# A helical minibinder against ribosomal protein eL31

The starting design was a 90-residue minibinder that laid two helices against eL31, a protein of the large ribosomal subunit, here from Boreoeutheria.

Target sequence: MAPAKKGGEKKKGRSAINEVVTREYTINIHKCIHGVGFQKRAPRALKEIRKFAMKEMGTPDVRMDTRLNKAVWAKGIRNVPYRIRVRLSRKHNEDEDSPNKLYMLVTYVPVTTFKNLQTVNVDEN

Starting binder sequence: GNHKKKKKKKRKKYKRLAKEIMKLLKILEILERMEEIVKRKKKKYKKMEESGEDPEYAKRIIEILKRMLRIIYRAIRKVRKRQDEVLDQF

The binder's first helix rested I21 and M22 against target W73, and L25 and L28 against target T66. Its second helix formed salt bridges from R77, D84 and D88 to target D95, R50 and K47, respectively, while the terminal F90 lay among target P43, W73 and I77.

All structures and effects of substitutions were inferred by computation, not measured. Each design was compared with the parent sequence, meaning the best one up to that point.

## The acidic residues and their neighbours

The E32R substitution was predicted to compromise affinity. Binder E32 had sat near target D65, another negative charge, so arginine might have seemed a natural partner. Yet the variant could not be placed reliably on the target, leaving no contacts to explain the loss.

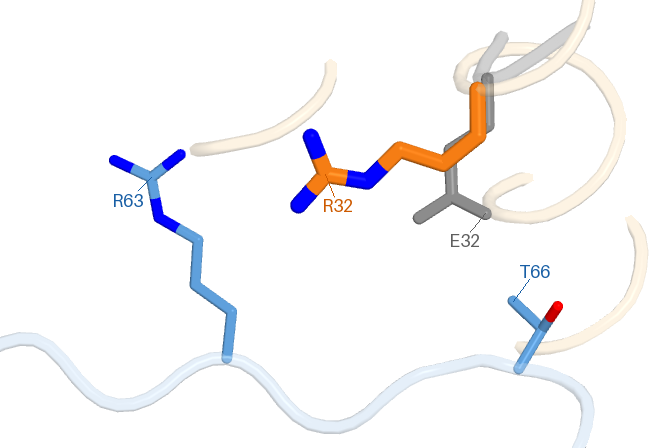
E32R overlaid on the parent's pose near target R63 and T66, with the old side chain gray, the new one orange and target residues blue. Each close-up shows one of several predicted models, with close polar atoms joined by dashes; the discussion ignores those that don't recur across predictions.

When introduced together, R11P, I21L, E29K and R70K impaired predicted binding. Again the binding position was uncertain. Proline can disrupt a helix, and E29K put a positive charge where glutamate had paired with target K70, but neither could be singled out.

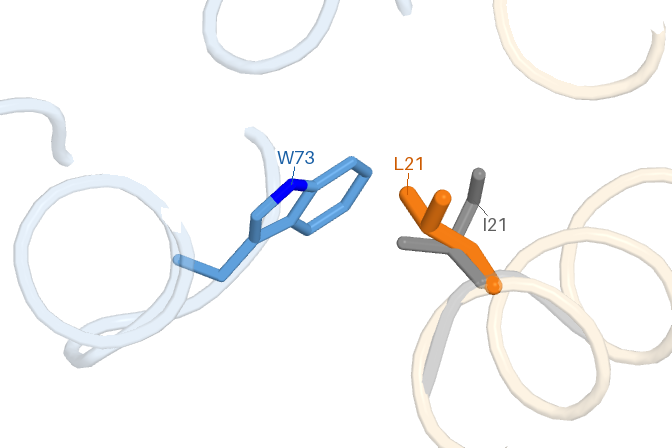
I21L overlaid on the parent's pose beside target W73.

Modelled binding after K39L, K43H, Y73F and I76L was better than that of the parent sequence. Binder L39 traded a salt bridge with target E94 for a nonpolar contact, and F73 still lay against target E94 and D95 without the hydroxyl. Binder positions 43 and 76 made no consistent contact in this comparison. Greasier side chains may have suited the carbon portions of those acidic residues, though no substitution was isolated. All four were carried forward.

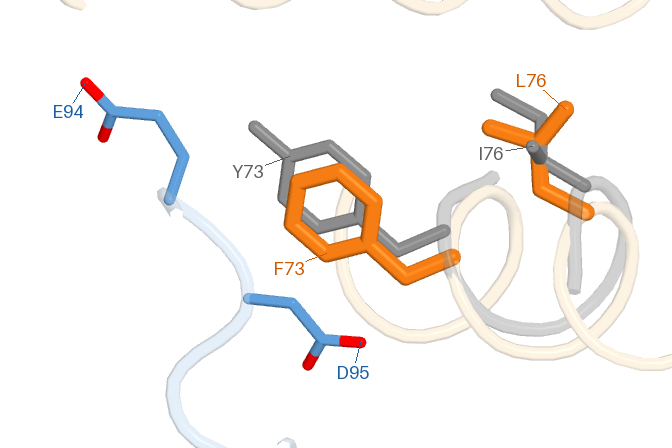
Y73F and I76L with target E94 and D95.

## Around target T66, N69 and W73

With Q83Y, predicted binding held. Binder Q83 had only grazed target N69, whereas tyrosine leaned on it and hydrogen-bonded to both N69 and target W73. Binder A18 lost its contact with that tryptophan. The extra hydrogen bonds brought no clear benefit, and Q83 stayed.

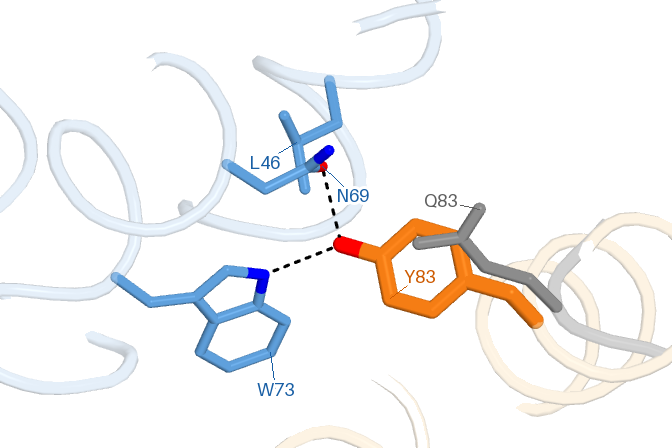
Q83Y among target L46, N69 and W73.

Compared with the parent sequence, the design carrying M22Q and E29A showed a gain in predicted affinity. Binder Q22 drew back from target W73, and A29 gave up the salt bridge with target K70 to sit against target T66. Meanwhile, binder E32 settled against target D65 and hydrogen-bonded to the side chain and backbone of T66. This closer fit may have outweighed the lost contacts. Both substitutions entered the parent sequence.

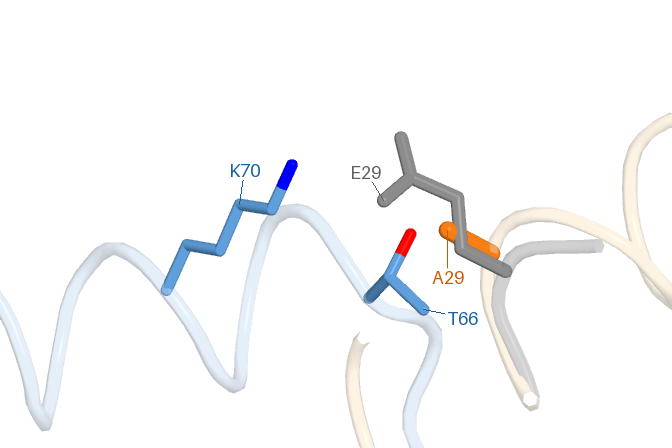
E29A near target T66 and K70.

The E32Q substitution lowered predicted affinity. Glutamine still touched target T66 but lost the hydrogen bonds and the contact with target D65. Despite their similar shapes, a carboxylate accepts hydrogen bonds more strongly than an amide, which may have mattered more here than the neighbouring negative charge.

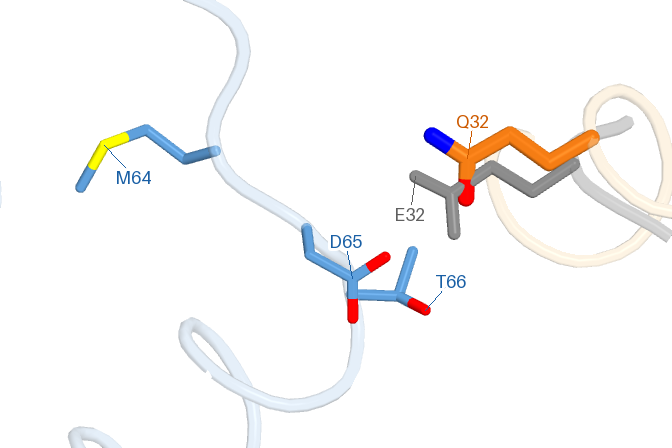
E32Q beside target M64, D65 and T66.

Introducing Q22I, L25S, R77K and F90Y severely impaired modelled binding. Binder I22 made no lasting contact, the small S25 scarcely reached target N69, and K77 failed to keep arginine's salt bridge with target D95. Binder E32 also lost its hydrogen bonds. Although Y90 added a contact with target K40, the interface had thinned in several places.

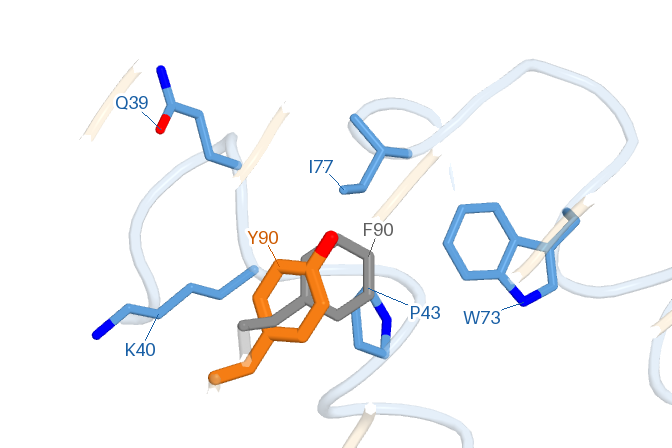
F90Y with target Q39, K40, P43, W73 and I77.

## Target R63 and the E94 loop

Predicted binding after H43Y and R80K was far worse than that of the parent sequence. In the parent's model, binder H43 now hydrogen-bonded to target E94, and tyrosine did likewise. Binder K80 remained near the positive charge of target R63 but no longer nestled against it. Binder A29 and E32 also loosened around target T66, so the cost may have extended beyond the substituted sites.

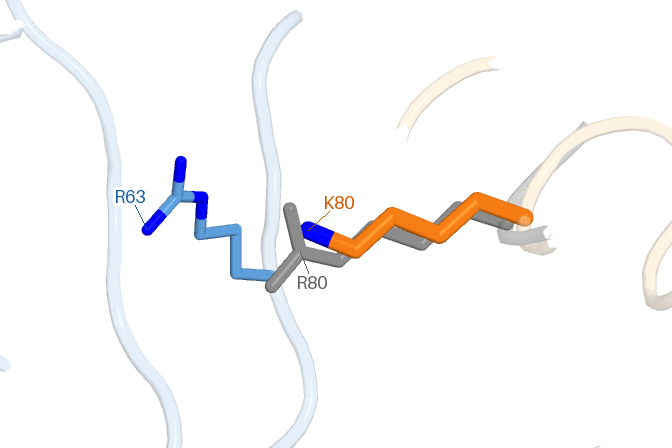
R80K next to target R63.

For I21K, L25H, R80W and D88Y, computed binding worsened sharply, and no dependable arrangement of the complex emerged. Polar residues had replaced the binder's hydrophobic contacts with target W73 and N69, and the acidic partner of target K47 was gone. Any of these could have contributed.

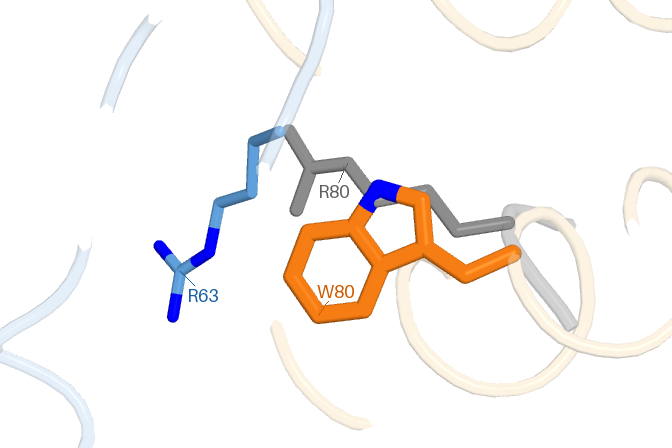
R80W overlaid on the parent's pose next to target R63.

Relative to the parent sequence, the design with Q22M, A29E, H43R and Q83Y showed a loss of predicted affinity. The binder's restored M22 and E29 regained target W73 and K70, and Y83 again hydrogen-bonded to target N69 and W73. However, binder R43 lost the bond to target E94, and E32 no longer fitted snugly against target D65 and T66. Those losses apparently counted for more.

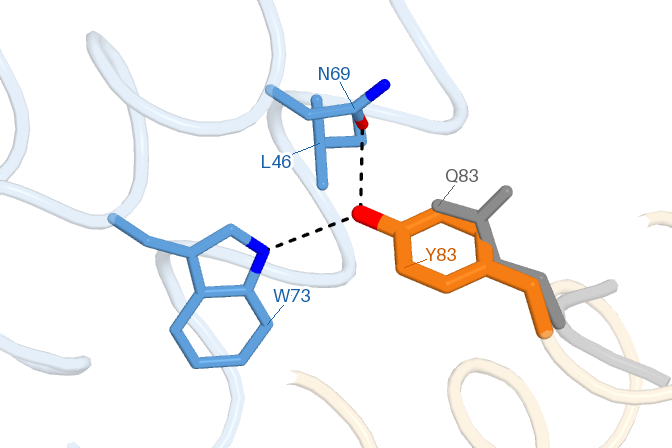
Q83Y with target L46, N69 and W73.

The L39F substitution left predicted affinity about the same. Phenylalanine lay against target E94 as leucine had, suggesting that the larger ring had little more to offer there. Leucine was retained.

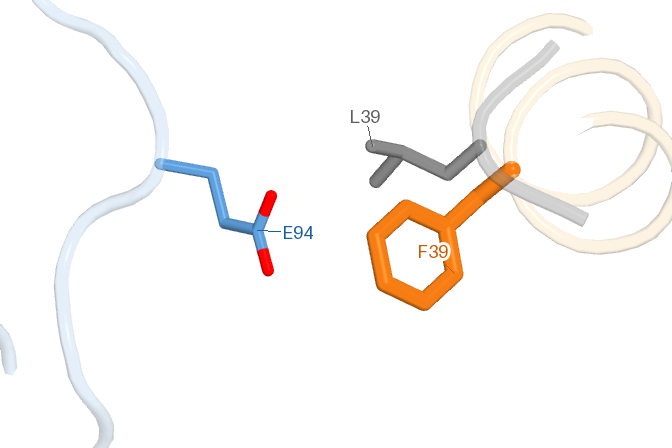
L39F beside target E94.

## Target residues 63 to 69

Together, E32L and R80W had no clear effect on predicted binding. Binder L32 could not make glutamate's side-chain hydrogen bonds and only brushed target D65 and T66. Binder W80 lay against target R63 and M64 without arginine's charge repulsion. A gain at one site may have offset a loss at the other, and the parent sequence stood.

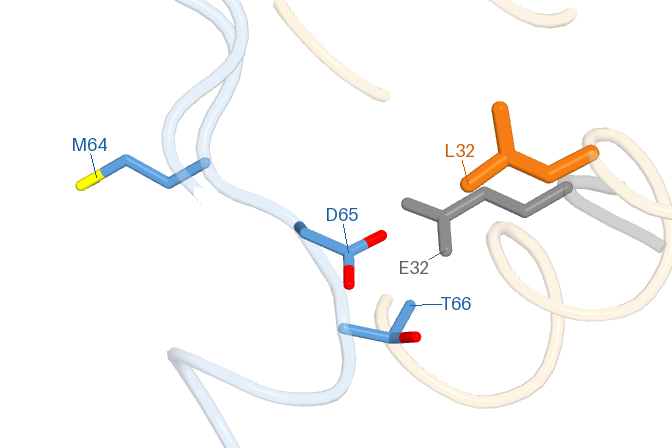
E32L near target M64, D65 and T66.

Modelled binding after L25F and E32I was on par with that of the parent sequence. Where binder L25 had touched target N69, phenylalanine also reached target L46, M64, D65 and T66, with a backbone hydrogen bond to T66. Binder I32 fell out of contact. Broader nonpolar contact again seemed to compensate for losing glutamate, but neither substitution was kept.

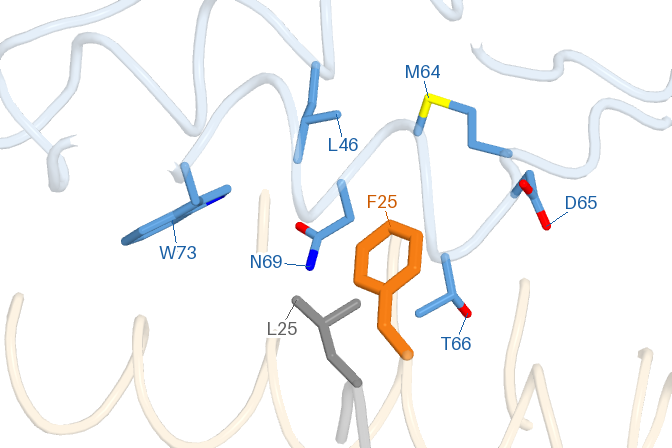
L25F among target L46, M64, D65, T66, N69 and W73.

## Around target P43, W73 and I77

With Q22Y, A29Q, R70H and F90Y, predicted binding worsened greatly. Binder Y22 found no stable partner, Q29 hardly met target T66, and E32 lost its hydrogen bonds there. Binder H70 exchanged a salt bridge with target E96 for a hydrogen bond to target D97. A new backbone hydrogen bond from Y90 to target K40 did not rescue the design.

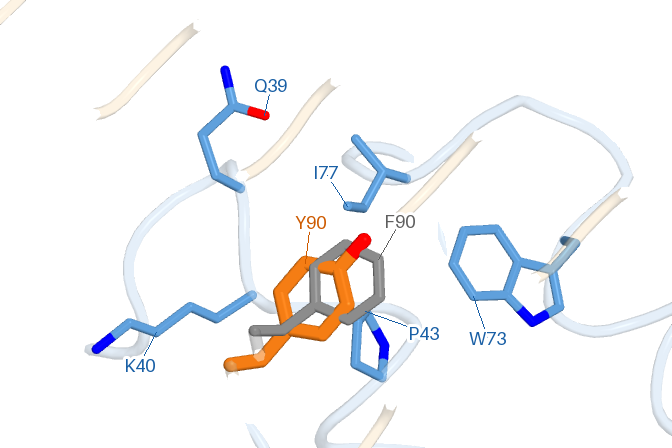
F90Y amid target Q39, K40, P43, W73 and I77.

Against the parent sequence, the design carrying Y14E and R80Q showed essentially no change in predicted affinity. Binder position 14 left target Q39 to touch target I77 and form a salt bridge with target R78. Binder Q80 stayed against target R63 without repelling it. Weakened contacts at binder A29, L39 and F73 may have cancelled these gains, and the pair was not adopted.

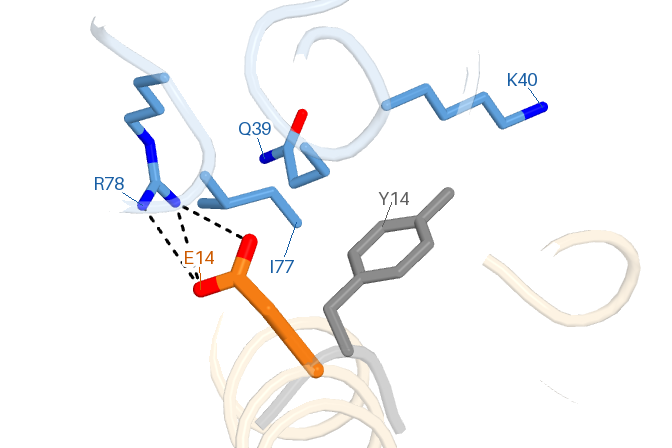
Y14E with target Q39, K40, I77 and R78.

The substitutions L39F, K42A, F73I and L87I greatly reduced predicted affinity. Binder I87 kept its contacts with target P43 and L46 and added target K47. The conspicuous change was at target E94, which lost its salt bridge with binder K42 and its contacts with positions 39 and 73. Since L39F alone had been tolerated, a combined loss of support for this loop was a plausible cause.

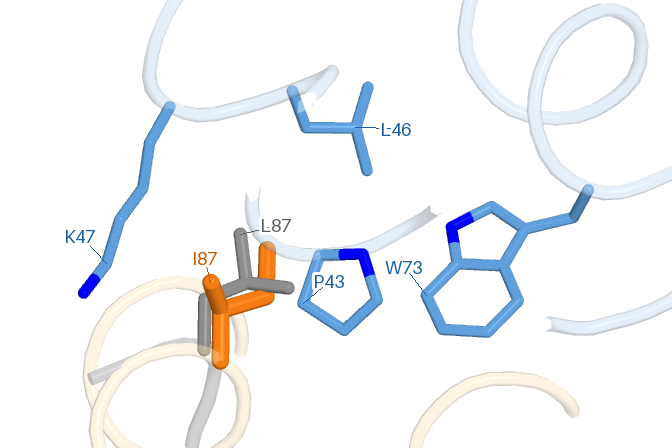
L87I near target P43, L46, K47 and W73.

When introduced alone, Q22N impaired predicted binding. Glutamine had only skimmed target W73, and the shorter asparagine lost even that contact. Binder A29 and E32 also loosened around target T66, suggesting an indirect effect on how the helix sat.

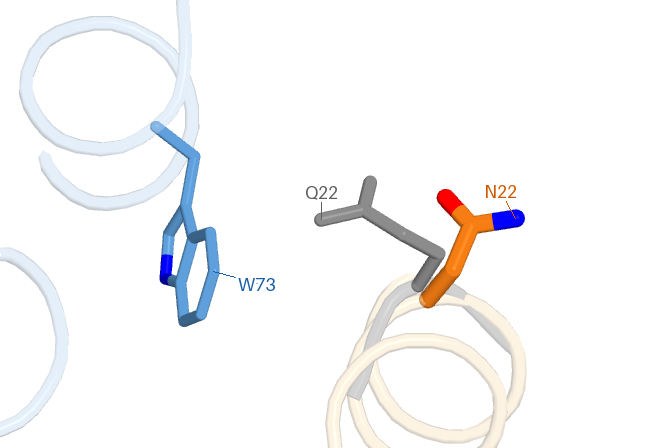
Q22N near target W73.

Computed binding after F90Y alone was worse than that of the parent sequence. Both rings lay against target P43 and I77, so the contacts did not explain the difference. The hydroxyl may have been unwelcome in these nonpolar surroundings, consistent with the losses in both earlier designs containing it.

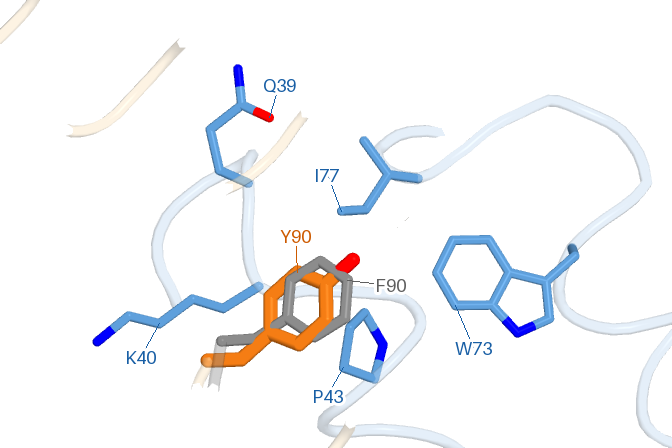
F90Y beside target Q39, K40, P43, W73 and I77.

With A18Y, predicted binding improved. Binder A18 had made no consistent contact in the parent, whereas tyrosine reached target W73, G76 and I77. Binder L87 also gained contact with target W73, and K66 formed a salt bridge with target E96. The ring probably covered a surface that alanine was too small to fill, and it was kept.

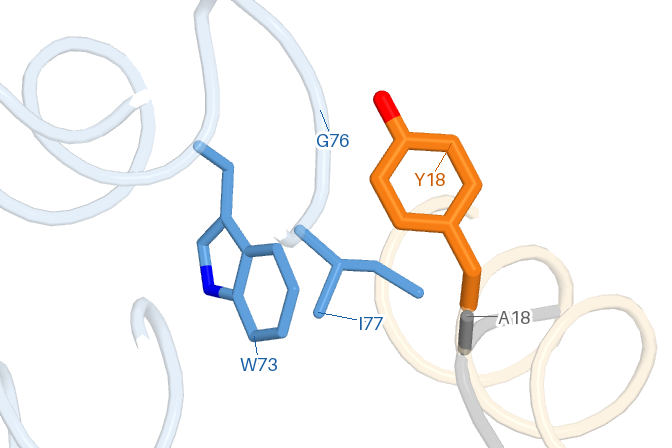
A18Y with target W73, G76 and I77.

## The whole interface

The best design combined A18Y, M22Q, E29A, K39L, K43H, Y73F and I76L. Its interface was modelled with confidence, and its predicted binding was far better than that of the starting design.

Final binder sequence: GNHKKKKKKKRKKYKRLYKEIQKLLKILAILERMEEIVLRKKHKYKKMEESGEDPEYAKRIIEILKRMLRIIFRALRKVRKRQDEVLDQF

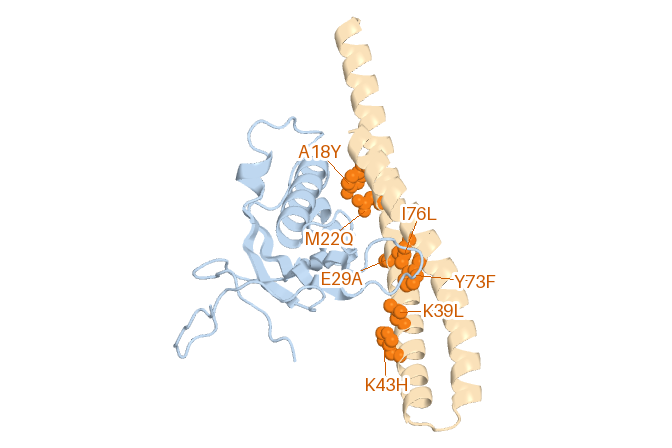
The final complex, with the target pale blue, the binder pale orange and side chains that differ from the start as orange spheres.

The predictions favored large, mostly nonpolar side chains around target P43, W73 and I77, supplied by binder Y18, I21, L87 and F90. The single substitutions gave the clearest evidence, supporting tyrosine over alanine at 18 and phenylalanine over tyrosine at 90.

Near target T66 and N69, they favored a hydrophobic residue at binder position 25, and the pairing of Q22 with a small A29. Glutamate at 32 supplied hydrogen bonds to T66, and nonpolar replacements broke even only alongside larger rings at 25 or 80. Arginine or glutamine at 32 and asparagine at 22 were choices to avoid.

At the target's acidic loop, E94 to D97, the favored design combined nonpolar L39 and F73 with hydrogen-bonding H43 and positively charged K42, K66, R70 and R77. Its D84 and D88 answered target R50 and K47. These roles were not individually isolated, but designs that stripped contacts from the loop generally fared worse. Overall, the predictions favored covering the nonpolar patch while preserving these polar anchors, since an added hydrogen bond or salt bridge did not by itself guarantee a gain.